# Mutating a minibinder against a DUF1876 protein

The target is a DUF1876 domain-containing protein from Streptomycetaceae.

Target sequence: MPRTGEWSVRLYLFEEDRTTKARMVLDTGTASLTGHGSAQCRPEDVDVPEIGDELAGSRAMSDLAAQLMKTAYDDLDGVRASAHGRRRESDRPLGHPVT

Starting binder: SNERSMELKLPAGASVYALYFLGFLRLFLLRAQRRRGVTIDPEAVNREAEESGDLDAARSPAEARRIARDFARDFLRKRGIPFDDPQ

Computed backbone of the complex, before any changes:
Amino acid sequence: MPRTGEWSVRLYLFEEDRTTKARMVLDTGTASLTGHGSAQCRPEDVDVPEIGDELAGSRAMSDLAAQLMKTAYDDLDGVRASAHGRRRESDRPLGHPVT
Amino acid sequence: SNERSMELKLPAGASVYALYFLGFLRLFLLRAQRRRGVTIDPEAVNREAEESGDLDAARSPAEARRIARDFARDFLRKRGIPFDDPQ
Repeated sequence: MPRTGEWSVRLYLFEEDRTTKARMVLDTGTASLTGHGSAQCRPEDVDVPEIGDELAGSRAMSDLAAQLMKTAYDDLDGVRASAHGRRRESDRPLGHPVT
Repeated sequence: SNERSMELKLPAGASVYALYFLGFLRLFLLRAQRRRGVTIDPEAVNREAEESGDLDAARSPAEARRIARDFARDFLRKRGIPFDDPQ
């Protein structure tokens, strides 16, 4: 039976030497997507880890959103039979260039 | 390591802006946990996020951040936890 419930979302942060790296993981039960982001504290600024966390995190969010646009929802759901038609994409962000 | 597992739920059919809301919400709550030495119950976060309607309210990443900030402030205030107001 296709999964119609909830997906899980986690955000991981790793801080080292004025640099923050973020991963945002979306798990659908059948697939896992990860968005990545990073940020580096400028030398002239006070090292406030929260600024780096937010910048890296927002970049990971944008990267994950772009992957969703590229991958198509039916591949993530594993529900091929119910979605041969086009899905509505009006609410998707348009941050990731087509490669 | 800041890998505390706070599993947040994204309902099927939710706007992609719900990802931004959940991500920013996680960041703000993690900040409070670090600064105040408190533990936040993910079940309470998920339940209140569903009840508020905020998962579907945003129409941009910037709006999602603002909504998540307001949600986190209210969530923490109810529990007597100060919210450090980010810019």

All structures and outcomes here are computed, so every statement about binding is a prediction from a modelled interface and not a measurement.

## The binder's helices

What do Val16Pro and Tyr20Arg do in the binder's first helix, where Val16 has no steady target contact and Tyr20 lies against target Met61, Ser62 and Ala65, hydrogen bonding to Ser62? The design ranks worse, so the starting binder remains the parent sequence. Arg20 keeps only Ser62, and Pro16 finds no partner. Lost aromatic packing or a helix strained by proline could be responsible.

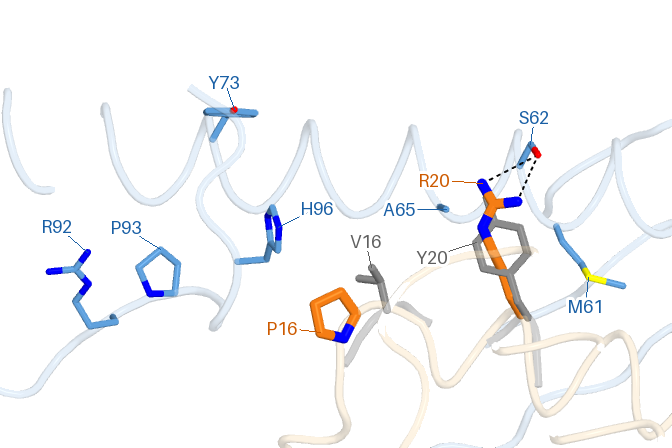
Tyr20Arg and Val16Pro near target Met61, Ser62 and Ala65, with old side chains gray, new ones orange and target residues blue. Each close-up shows one of several predicted models, with close polar atoms joined by dashes; the description keeps to bonds found in a majority of the models.

How does Tyr20His fare at that same patch alongside Glu50Asn, which removes a negative charge from the binder's second helix near target Glu6? Predicted binding is greatly reduced. His20 retains Met61 and the Ser62 hydrogen bond but loses Ala65, while Asn50 has no steady contact. The smaller ring may cover the target helix less well, though neither mutation is tested alone.

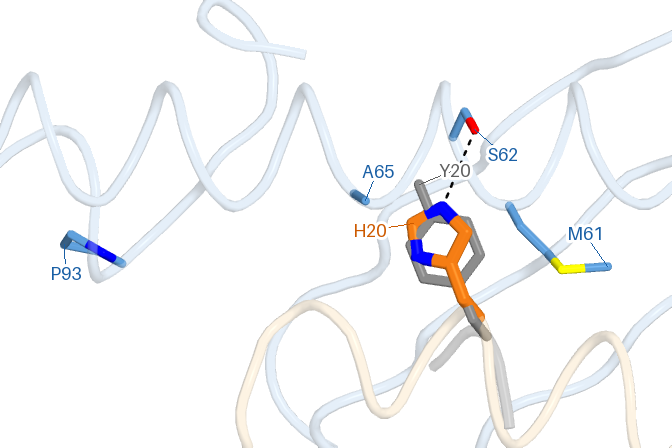
Tyr20His with target Met61, Ser62 and Ala65.

Binder Phe24 touches target Glu54 and Met61, and Leu27 touches target Leu11, Leu13, Asp53 and Met61. What follows from Phe24Gln with Leu27Trp? The pair is predicted to be severely damaging, and the model cannot place the binder reliably. Glutamine may be too polar for this largely hydrophobic surface, or tryptophan too bulky.

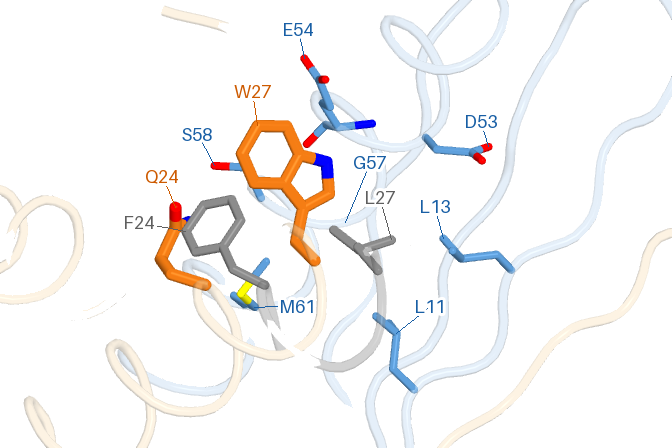
Phe24Gln and Leu27Trp with target Leu11, Leu13, Glu54 and Met61.

What about Glu50Leu with Arg65Met, replacing the binder's acid near target Glu6 and its third-helix salt bridge to target Glu54? The design ranks far worse, again without a dependable binding mode. Methionine cannot form that salt bridge, which may matter, but the leucine's share is unknown.

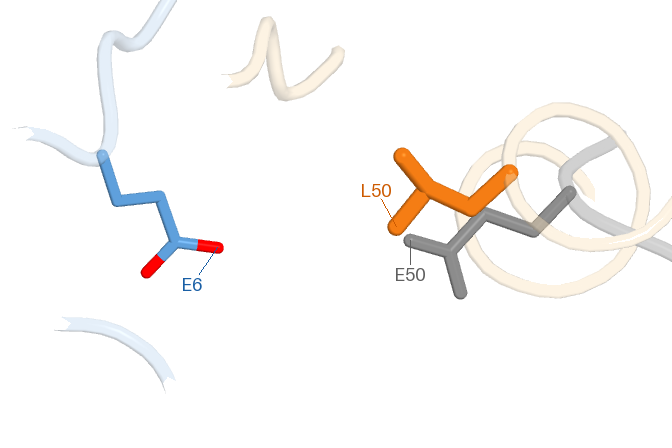
Glu50Leu with target Glu6.

Lys9, on the binder's strand, rests against target Glu6. How does Lys9Arg do together with Tyr20Lys, which replaces the ring over target Met61, Ser62 and Ala65? The modelled interface deteriorates sharply, leaving the binder's placement uncertain. Lys9Arg preserves charge, so suspicion falls on losing tyrosine, a feature of every unfavorable position 20 variant so far.

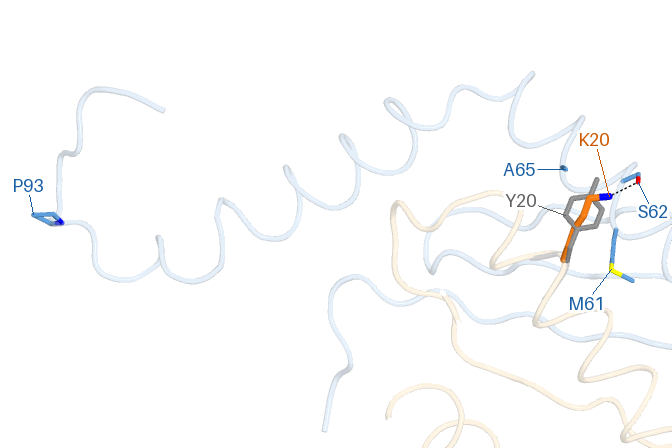
Tyr20Lys with target Met61, Ser62 and Ala65.

What happens with Glu50Arg alone, changing the binder's glutamate beside target Glu6? The modelled interface improves greatly, and this design becomes the parent sequence. Arg50 forms a salt bridge with Glu6, apparently turning repulsion into attraction. The earlier asparagine and leucine could offer no such charge pairing, and both came with other mutations.

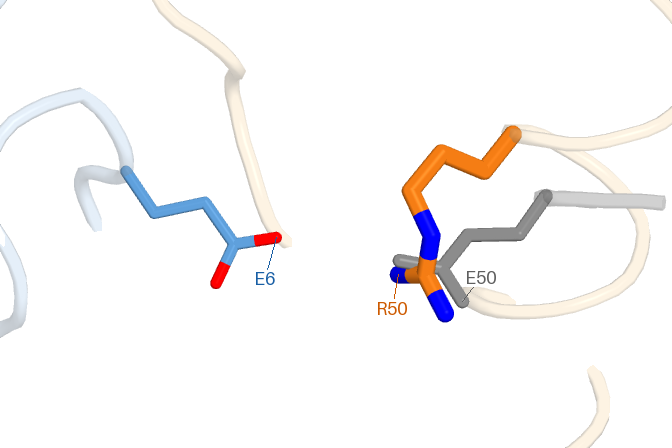
Glu50Arg with target Glu6.

## The paired strands and the helix beside them

Binder Leu10 pairs its backbone with target Trp7 and touches Trp7 and Val9, while binder Arg26 touches target Leu11. What is the effect of Leu10Ile with Arg26Met? The design ranks better, and both mutations join the parent sequence. Ile10 keeps Trp7 and trades Val9 for Ser8, while Met26 spreads across target Val9, Arg10 and Leu11. Binder Arg4 also gains a backbone bond to target Leu13 and salt bridges to Glu15 and Asp53. Methionine plausibly suits this hydrophobic stretch better than a charged side chain.

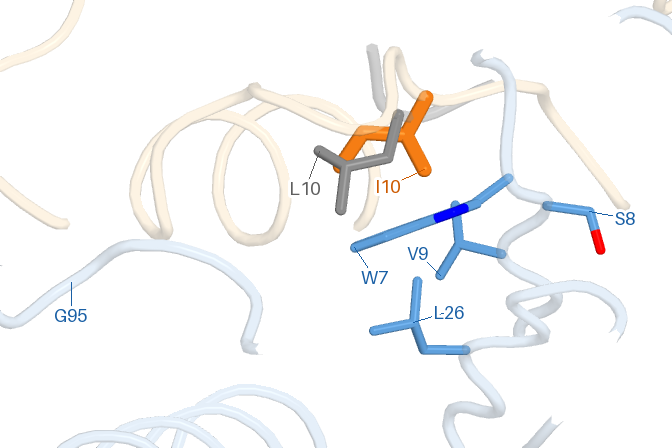
Leu10Ile with target Trp7, Ser8 and Val9.

Binder Glu7 hydrogen bonds to target Ser8 and forms a salt bridge with Arg10, and binder Val16 now touches target Ala65. How do Glu7Thr and Val16Pro fare? Predicted binding is much reduced. Thr7 merely lies against Arg10, and although Pro16 reaches target Ala65, Leu68 and Met69, binder Tyr20 loses its hydrogen bond. The missing polar bonds, a helix disturbed by proline, or both could explain this.

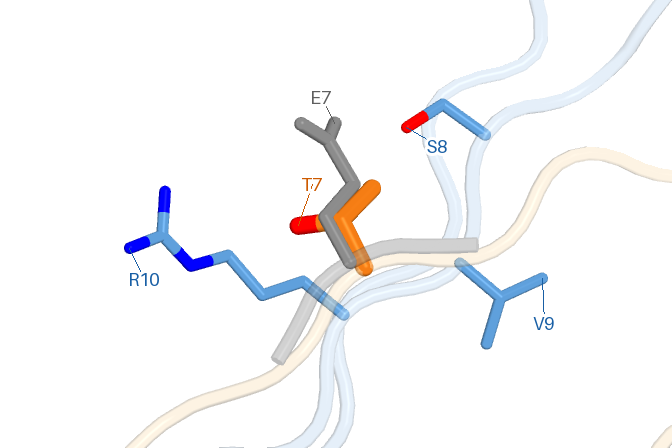
Glu7Thr with target Ser8, Val9 and Arg10.

What does Leu19His do where the binder's leucine sits among target Val9, Met24, Leu64 and Leu68? It is predicted to be tolerated, with no gain, so the parent sequence stands. His19 touches target Leu26 and Leu68 instead. The contacts do not explain why a polar ring costs so little here.

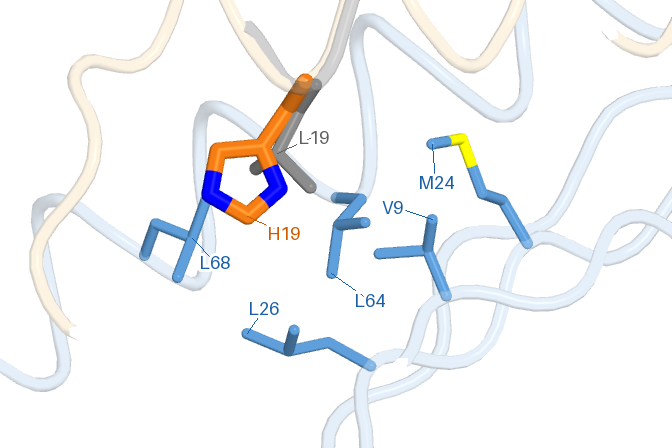
Leu19His with target Val9, Met24, Leu26, Leu64 and Leu68.

At the start of the binder's strand, Asn2 only grazes target Leu13, Phe14 and Glu15. What comes of Asn2Tyr? Predicted binding is essentially unchanged. Tyr2 lies against Glu15 and bonds to its backbone, but binder Glu3 loses its salt bridge to target Arg23, perhaps cancelling the gain.

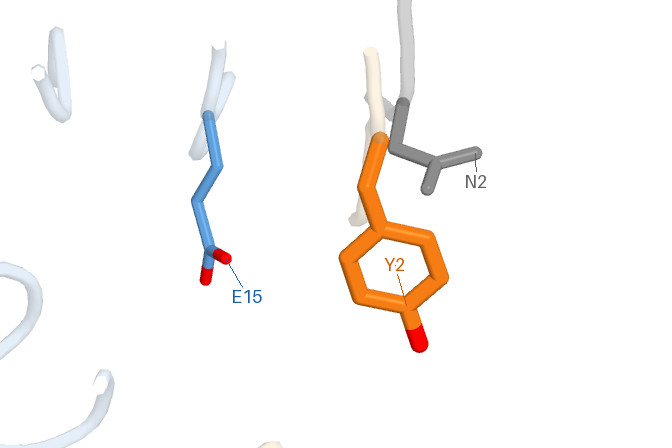
Asn2Tyr with target Glu15.

Binder Arg4 and Met6 pair their backbones with target Leu13 and Leu11, and Arg4 forms salt bridges with target Glu15 and Asp53. How does the design respond to Arg4Thr with Met6Trp? The modelled interface deteriorates. The backbone bonds survive, but the salt bridges vanish and binder Leu19 and Leu22 lose some packing. The acidic patch probably favors arginine, though tryptophan's bulk may also contribute.

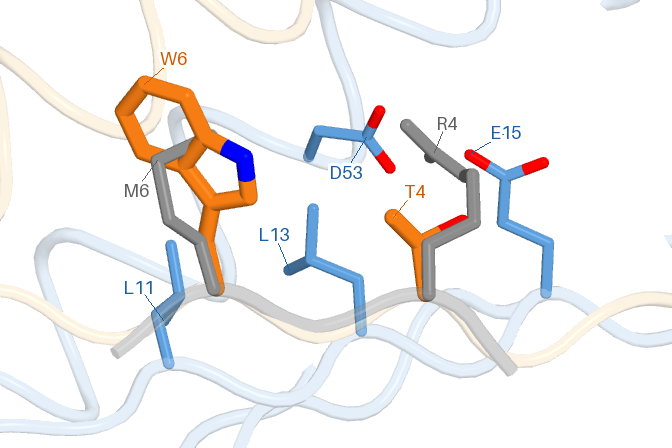
Arg4Thr and Met6Trp with target Leu11, Leu13, Glu15 and Asp53.

## Side chains around the hydrophobic core

What results from Glu3Tyr with Arg31Asn, given that binder Glu3 meets target Tyr12 and Arg23, and binder Arg31 touches target Glu50 and forms a salt bridge with Glu54? This round ranks about level with the parent sequence. Tyr3 lies against target Tyr12 and Phe14 and hydrogen bonds to Arg23, while Asn31 only brushes Glu50. Either the original charge pairs matter little or the aromatic packing compensates.

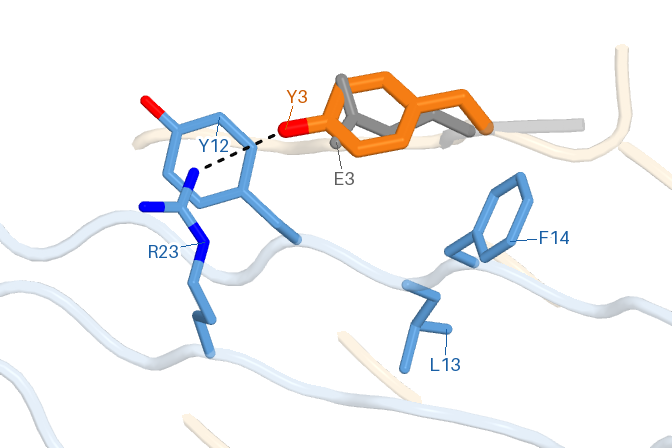
Glu3Tyr with target Tyr12, Phe14 and Arg23.

Ala12, in a binder loop, bonds to the backbone of target Gly5 and touches Trp7. What if Ala12Val accompanies Arg31Asn, which again removes the bridge to target Glu54? The combination is predicted to be tolerated, without benefit. Val12 keeps alanine's contacts and adds target Glu6, and Asn31 touches target Glu50. The Arg31 bridge looks dispensable, perhaps because binder Arg65 also pairs with Glu54.

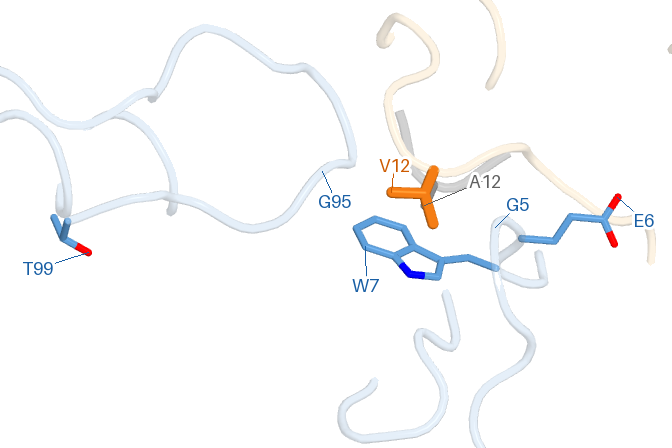
Ala12Val with target Gly5, Glu6 and Trp7.

How does Leu22His affect the binder's first helix, where Leu22 rests on target Val9? The ranking hardly moves. His22 makes only faint contact with Val9, suggesting that this position adds little to the interface.

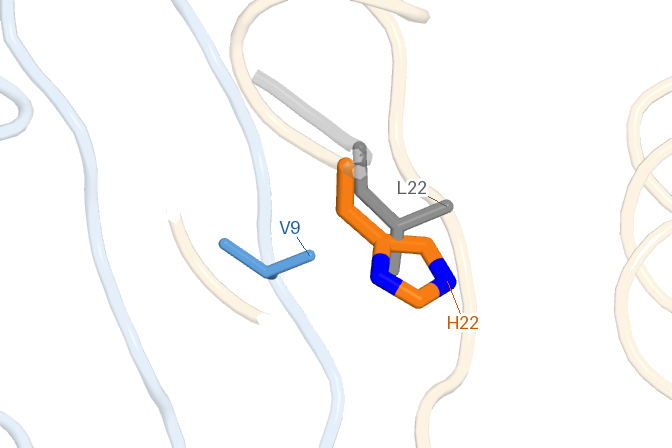
Leu22His with target Val9.

Binder Ser5 lies against target Arg10 and Tyr12 and hydrogen bonds to Arg10. What does Ser5Leu bring? Predicted binding stays about the same. Leu5 touches both residues without the hydrogen bond, so its larger surface may make up the difference.

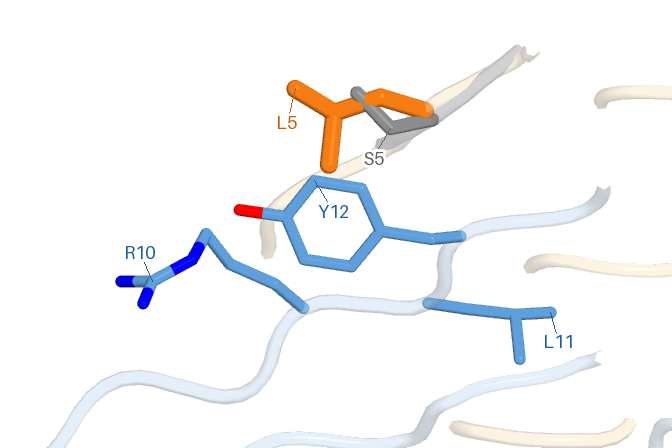
Ser5Leu with target Arg10, Leu11 and Tyr12.

What happens when Ile10Leu reverses the binder's earlier mutation beside target Trp7 and Ser8, together with Gln33Glu at a helix position with no steady target contact? The modelled interface is neither better nor worse. Leu10 keeps Trp7 and returns to Val9, while Glu33 finds no partner. This suggests that the earlier gain owed more to Met26 than to Ile10.

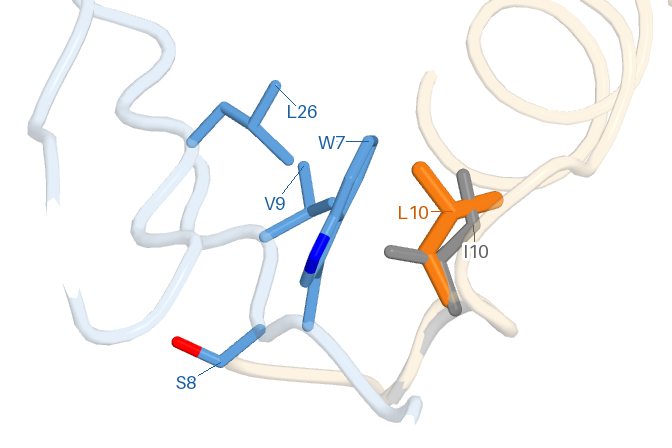
Ile10Leu with target Trp7, Ser8 and Val9.

How do Ala12Phe, beside target Gly5 and Trp7, and Glu43Ala, at a second-helix site lacking steady target contact, compare with the parent sequence? They rank about the same. Phe12 keeps alanine's partners and Ala43 gains none. The backbone bond at position 12 probably matters more than side-chain size.

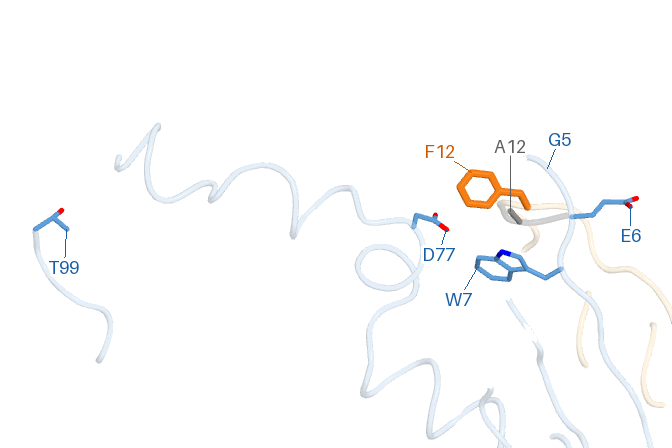
Ala12Phe with target Gly5, Glu6 and Trp7.

And Ala12Gln with Arg31Phe, altering the binder's contacts with target Gly5 and Trp7 and with target Glu50 and Glu54? Predicted binding is again largely unchanged. Gln12 preserves the backbone bond, and Phe31 replaces the salt bridge with packing against target Glu50, Asp53 and Glu54. Both positions appear permissive.

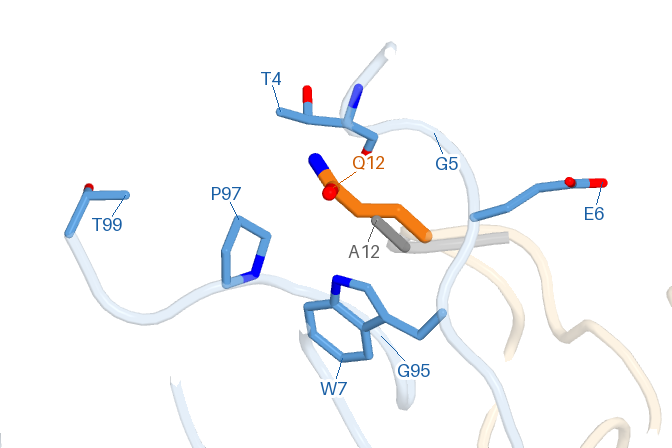
Ala12Gln with target Gly5, Glu6 and Trp7.

## What the predictions favor

The best design carries Glu50Arg, Leu10Ile and Arg26Met. It ranks far better than the starting binder, and its interface is modelled with confidence.

Final binder: SNERSMELKIPAGASVYALYFLGFLMLFLLRAQRRRGVTIDPEAVNREARESGDLDAARSPAEARRIARDFARDFLRKRGIPFDDPQ

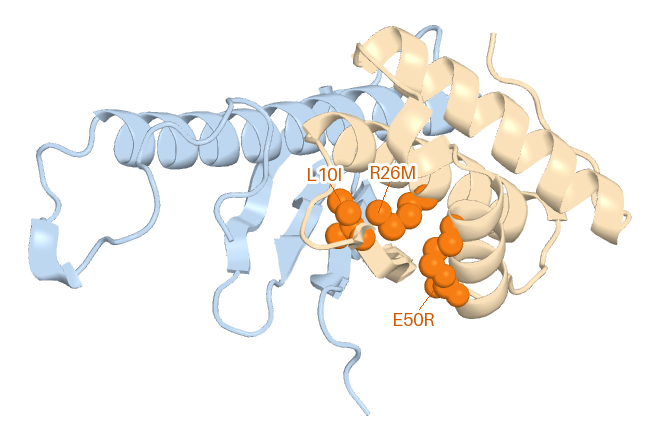
The whole final complex, with the target pale blue, the binder pale orange and side chains that differ from the start as orange spheres.

The predictions favor a binder strand whose backbone, at positions 4, 6, 8, 10 and 12, pairs with the target from Leu13 to Gly5. Beside it, a helix covers the target's hydrophobic surface, with Tyr20 over Met61, Ser62 and Ala65, Phe24 and Leu27 against Met61, and Met26 along Val9 to Leu11. Aromatic or nonpolar side chains appear to suit these positions.

Complementary charges surround this core. The clearest preference is arginine at binder position 50, facing target Glu6. Evidence from paired mutations also supports keeping binder Arg4 by target Glu15 and Asp53, Glu7 by target Arg10, and Arg65 by target Glu54. Binder positions 2, 3, 5, 10, 12, 19, 22, 31, 33 and 43 accept the substitutions tried with little predicted change.

The main thing to avoid is an acid facing target Glu6. Proline at binder position 16, a basic residue or histidine in place of Tyr20, and glutamine at 24 with tryptophan at 27 also appear only in designs that rank worse, although none of these mutations is tested alone.